Interviewer: The target is the 4-vinyl reductase 4VR domain-containing protein from a Candidatus Bathyarchaeota archaeon.

Target sequence: MRVSVEGEEPILRMTIGAFTQMLESLYRIFGSAGLSMIYVMGKERGIYEARRGFTELEGETSIMDVLKLALKRAERLGWGEMEIAELDTINGIVDIRIKKTPFSCRAPDASHCYFYRGYLSGIVSEILGEEMSCTLDKCLLKGDKECVIRIFRTR

Starting minibinder: SSEEEKERVYKEALREFLEKVKENGLEGLFKEKDLEIIEEYVDDEDGEETFNDMLAKMPSPELAKILKTMKRQLLIDMAAELGTPVDVN

Backbone model:
Amino acid sequence: MRVSVEGEEPILRMTIGAFTQMLESLYRIFGSAGLSMIYVMGKERGIYEARRGFTELEGETSIMDVLKLALKRAERLGWGEMEIAELDTINGIVDIRIKKTPFSCRAPDASHCYFYRGYLSGIVSEILGEEMSCTLDKCLLKGDKECVIRIFRTR
Amino acid sequence: SSEEEKERVYKEALREFLEKVKENGLEGLFKEKDLEIIEEYVDDEDGEETFNDMLAKMPSPELAKILKTMKRQLLIDMAAELGTPVDVN
């Protein structure tokens, strides 16, 4: 099998551990402000990826369908297995069930998980067209085997 | 009061930021005026200057964005710790 790389973006390969260590250095160097830098990096990435999804679907799909497609694209890129648990556009709430993720988000102060939470909030923010935040300290557990993260409208 | 507790939490986080910038020799990455503004807010523990007042004075919009995000994350953490939703209205 020949892989065509002409016209394709080059990739850099690294382990999840290497990636998270790079992120955690911001926390080590700047403290709490470093966590906000990690979160902003993730959010900018999520916004960018959601915009690519909008371009592909132009002009036909419900917000629910766009969210589902964006999460499927994120899954294909390796960000985790995720699905929409609740969508309430009136109250500005999107609950995402995390079935698998390369990131450990168990501890509230796990600095690398700020990237992932920013990433998900960025995807949702772009698709809903609203400023959204993600809770950093809670995973809505069901049976101790999965996490439901709430992304909510902020003002 | 709740508002005083929020401002105290913000000041603690910014004091940590300033300390780590100095510990790592990174003052040169920031405008001197930005660091002075932050230090002035942190040192005004009982004053009437709010975090938002401090942000409004900052010449660096990118640093102000980072600190505004830090404030928002601190508010989310405080609300979660108390078991209350973040007020979005």

Designer: Every structure and change in binding here is predicted, not measured.

Interviewer: The first mutant changes the binder's F to Y at position 17 and L to F at position 67. What happens?

Designer: F17, in helix 1, rests against target F30 and A33; L67, in helix 4, grazes A33. The mutant ranks lower, with no reliable placement. Either larger side chain may crowd this patch.

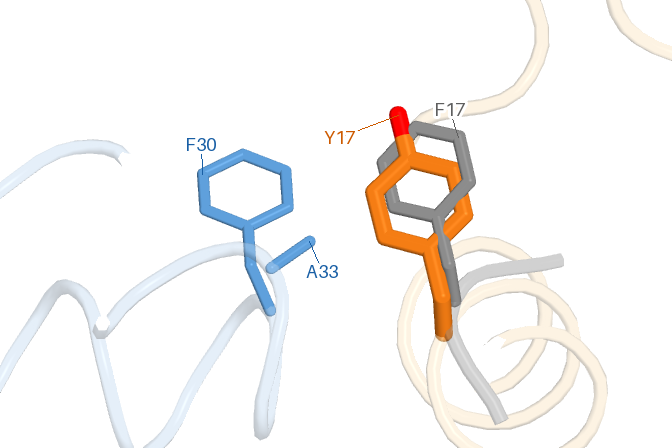
F to Y at position 17 beside target F30 and A33, with the old side chain gray, the new orange and target residues blue. Throughout, dashed lines are the polar contacts of just the one model drawn; only those that persist from model to model count as bonds in the text.

Interviewer: And N to T at position 24?

Designer: N24 hydrogen-bonds to the backbone of target I29. Threonine ranks lower. It hardly reaches I29, probably being too short, and binder E16 loses contacts too.

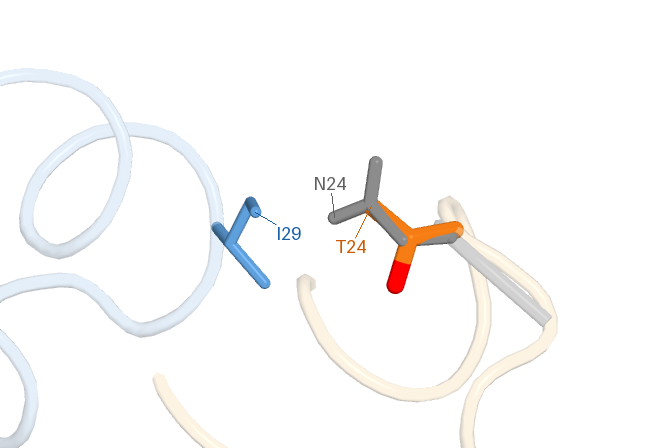
N to T at position 24, near target I29.

Interviewer: T to S at position 69, with Q to W at position 73?

Designer: In helix 4, T69 meets target S36, Y39 and V40, while Q73 meets Y39 and Y114. The pair ranks lower. Tryptophan adds target R117 and C134, but serine only skims its neighbors, which may outweigh that gain.

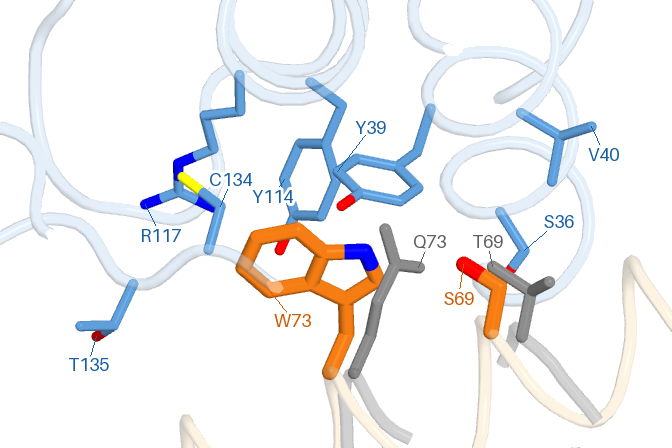
T to S at position 69 and Q to W at position 73, around target S36, Y39, V40 and Y114.

Interviewer: A to S at position 13, plus I to S at position 66?

Designer: A13 grazes target S32; I66 covers target M37 and V40, its backbone bonding to S36. This ranks far lower, without a dependable pose. I suspect the lost hydrophobic cover, though neither mutation is isolated.

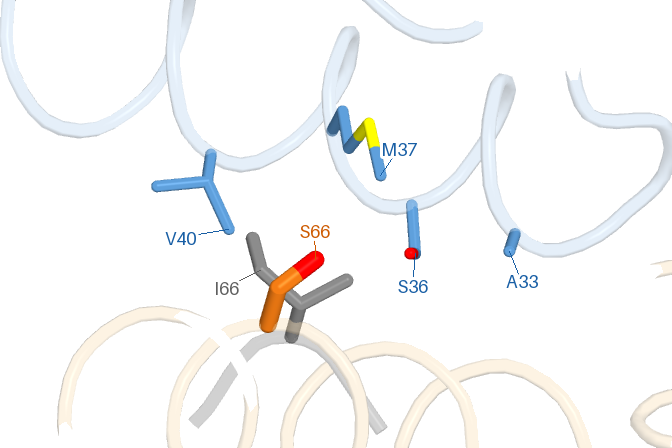
I to S at position 66, facing target S36, M37 and V40.

Interviewer: What about K to R at position 20 and V to I at position 88?

Designer: K20 lies along target I29, F30 and G31, and loop residue V88 along F152, R153 and T154. The ranking holds about level, so the start remains the working design. Arginine bonds to the target backbone at Y27 and R28, perhaps offset by binder N24 losing its bond and isoleucine missing R153.

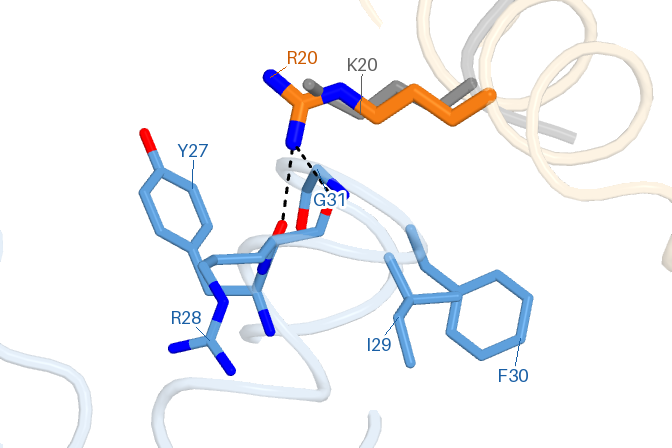
K to R at position 20, along target Y27 through G31.

Interviewer: L to A at position 18, R to E at position 72 and V to F at position 88?

Designer: L18 has no lasting target contact. R72 forms a salt bridge with target E131 and touches T154, as V88 does. This mutant ranks higher and becomes the working design. E72 just brushes target R155, F88 rests on T154, and binder K68 approaches the like-charged R155. These contacts don't explain the gain.

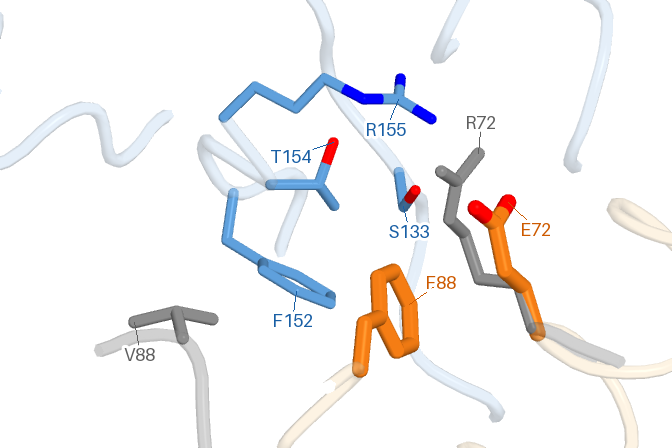
R to E at position 72 and V to F at position 88 near target F152, T154 and R155, with the old binder overlaid on the new pose.

Interviewer: L to R at position 67?

Designer: L67 only grazes target A33. Arginine ranks far lower, leaving no trustworthy pose. The leucine may support the binder's own core, where a charge would be costly.

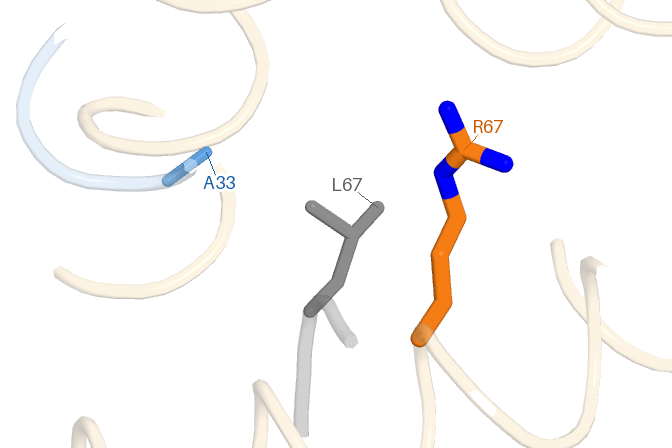
L to R at position 67, near target A33.

Interviewer: T to S at position 69, alone?

Designer: T69 sits against target S36, Y39 and V40. Serine ranks lower. Those contacts fade and binder I66 loses V40, suggesting that threonine's methyl group fills useful space.

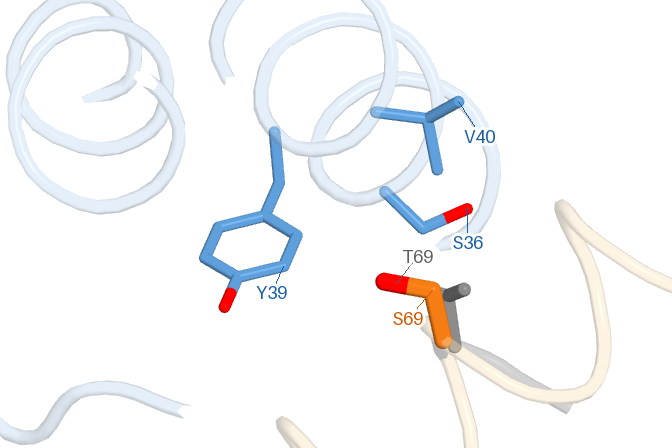
T to S at position 69, among target S36, Y39 and V40.

Interviewer: K to F at position 20?

Designer: K20 spans target I29 to G31 and now also bonds to R28's backbone. The mutant ranks far lower and cannot be placed with confidence. A rigid ring with no hydrogen-bond donor probably suits this edge poorly.

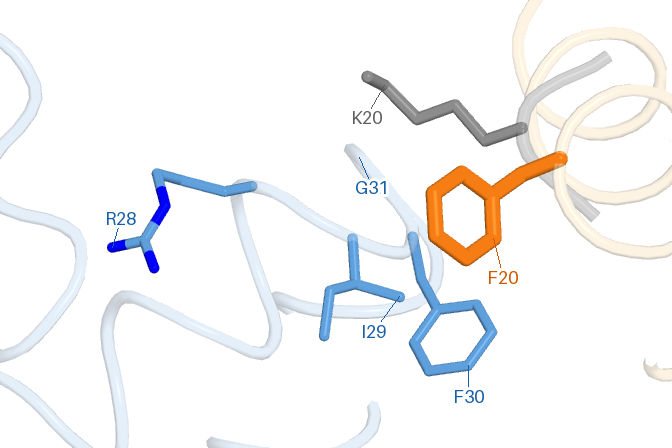
K to F at position 20, along target R28 through G31.

Interviewer: How does F to V at position 30 fare?

Designer: The binder's F30, in a loop, touches the target's F30. Valine ranks about the same and isn't kept. The contact disappears, so it seems dispensable.

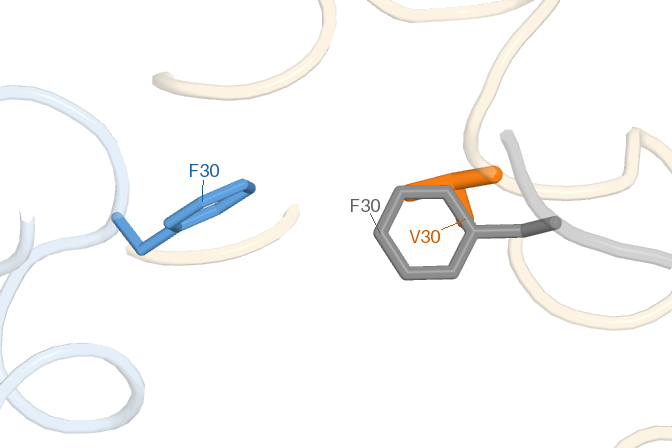
F to V at position 30, opposite target F30.

Interviewer: F to Y at position 17, now with V to L at position 86?

Designer: F17 meets target F30 and A33; loop residue V86 meets target F152. Together they rank far lower. Both keep their partners, but binder E16 loses its hold on target G31 and S32. Tyrosine's hydroxyl may displace helix 1, though leucine could contribute.

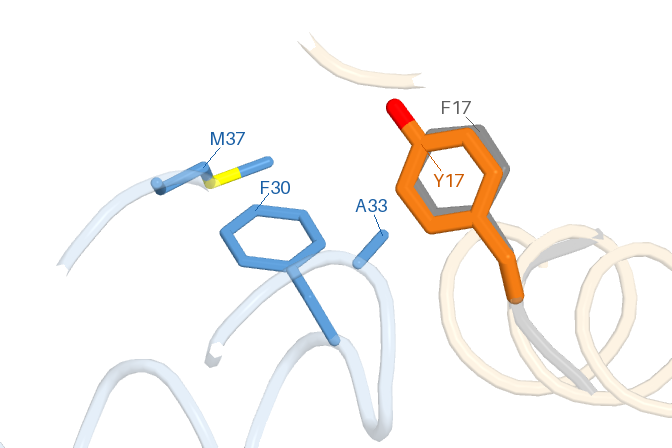
F to Y at position 17, by target F30, A33 and M37.

Interviewer: F to M at position 30, I to H at position 76 and D to N at position 77?

Designer: Binder F30 touches target F30. In helix 4, I76 touches target T135 and D77 hydrogen-bonds to Y114. The combination ranks far lower, with no convincing pose. Since position 30 tolerates valine, I suspect losing the hydrophobic side chain at 76 or the charge at 77.

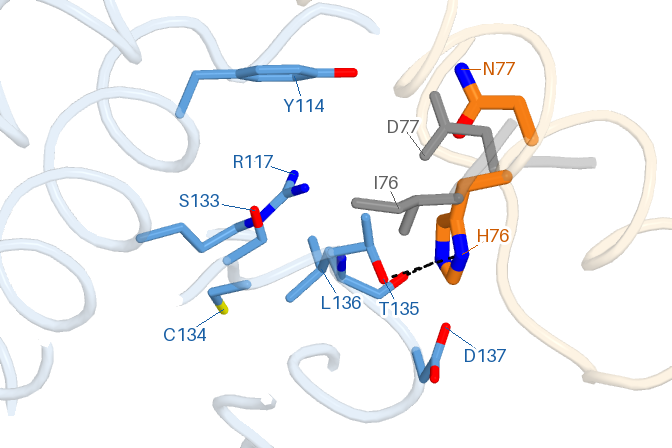
I to H at position 76 and D to N at position 77, near target Y114, R117 and T135.

Interviewer: E to Q at position 3, with N to R at position 24?

Designer: E3 makes no consistent contact; N24 bonds to target I29's backbone. This ranks higher, and both mutations join the working design. Arginine lies against I29 despite the target's positive R28 nearby. Its long chain may supply useful packing, but position 3 could also matter.

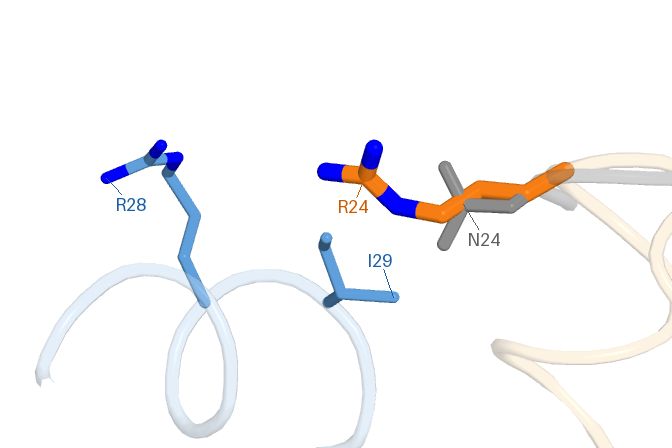
N to R at position 24, beside target R28 and I29.

Interviewer: E to D at position 16, L to H at position 26 and F to I at position 30?

Designer: E16 touches target G31 and bonds to S32's backbone; binder L26 and F30 touch target F30. The result ranks lower. Aspartate scarcely reaches its partners, histidine shifts to target I29, which binder R24 loses, and isoleucine makes no stable contact. The shorter acid is one plausible cause.

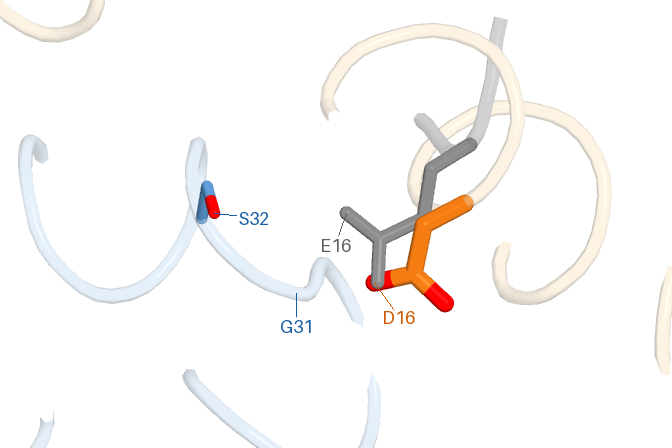
E to D at position 16, near target G31 and S32.

Interviewer: M to Q at position 70?

Designer: M70, in helix 4, covers target S32 and A33. Glutamine ranks far lower. It hydrogen-bonds to S32 and, through its backbone, S36, but binder I66 loses its S36 bond and V40 contact, and Q73 loses target Y39. The new polar bonds apparently disturb the surrounding packing.

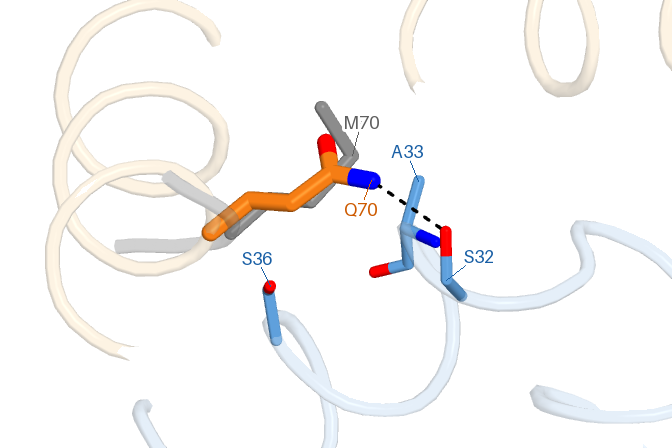
M to Q at position 70, facing target S32, A33 and S36.

Interviewer: F to V at position 17, L to K at position 26 and V to A at position 86?

Designer: F17 and L26 both contact target F30, F17 also A33, and V86 contacts F152. This mutant ranks far lower, its placement uncertain. Removing so much hydrophobic surface is the likely cost, although the effects can't be separated.

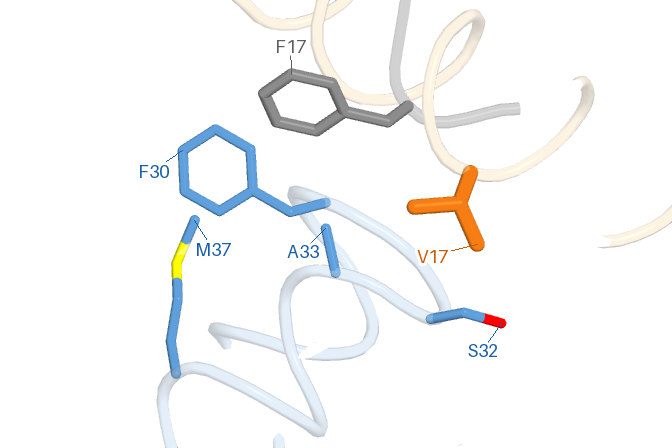
F to V at position 17 near target F30 and A33, with the mutant overlaid on the earlier pose.

Interviewer: T to I at position 69?

Designer: T69 contacts target S36, Y39 and V40. The rank is essentially unchanged, so threonine stays. Isoleucine retains S36 and Y39. Taken with serine's result, this suggests a branched shape matters more than the hydroxyl.

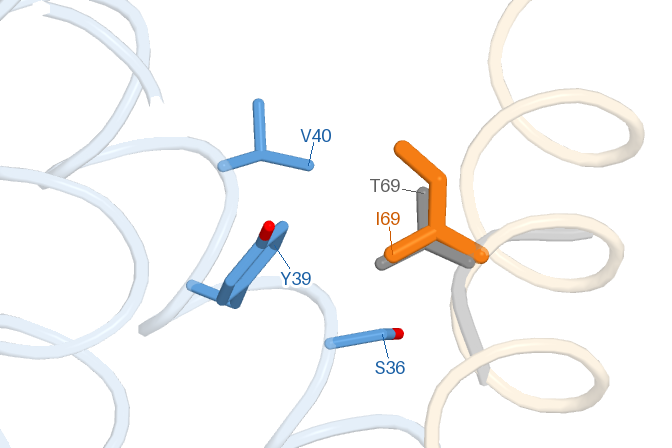
T to I at position 69, among target S36, Y39 and V40.

Interviewer: Q to L at position 73?

Designer: Q73 touches target Y39 and Y114 and now hydrogen-bonds to R117. Leucine ranks higher and is kept. It gives up that bond, retains both tyrosines and adds S36, while binder A80 reaches target D137. A nonpolar side chain probably fits these aromatic rings better.

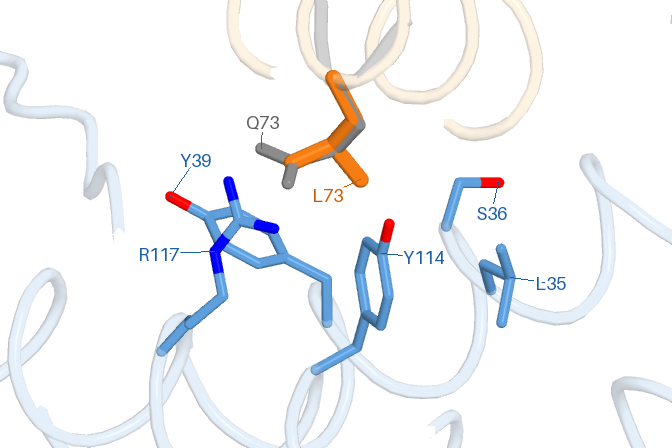
Q to L at position 73, by target S36, Y39, Y114 and R117.

Interviewer: Which design is best overall?

Designer: That one, which ranks far higher than the start and has a confidently predicted interface. It carries Q3, A18, R24, E72, L73 and F88.

Final sequence: SSQEEKERVYKEALREFAEKVKERGLEGLFKEKDLEIIEEYVDDEDGEETFNDMLAKMPSPELAKILKTMKELLLIDMAAELGTPVDFN

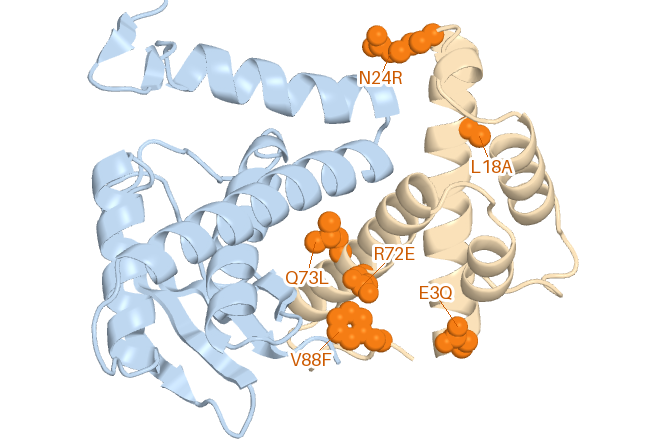
The final complex, with the target pale blue, the binder pale orange and side chains that differ from the start as orange spheres.

Interviewer: What does this target want from a binder?

Designer: The predictions favor hydrophobic packing from helices 1 and 4. Binder F17, V21 and L26 gather around target F30, while I66, a branched residue at 69, M70 and L73 cover the target's S32 to V40 stretch and Y114. Binder I76, V86 and F88 extend the interface to target F152.

Around the edges, the models favor long polar side chains: glutamate at 16 for target S32, lysine or arginine at 20, and probably arginine at 24. Binder K65 and D77 form modelled salt bridges with target E44 and R117, respectively.

The predictions disfavor phenylalanine at 20, arginine at 67, serine at 69 and glutamine at 70. Combined mutants also caution against replacing F17 or I66. Above all, avoid trading central packing for extra hydrogen bonds.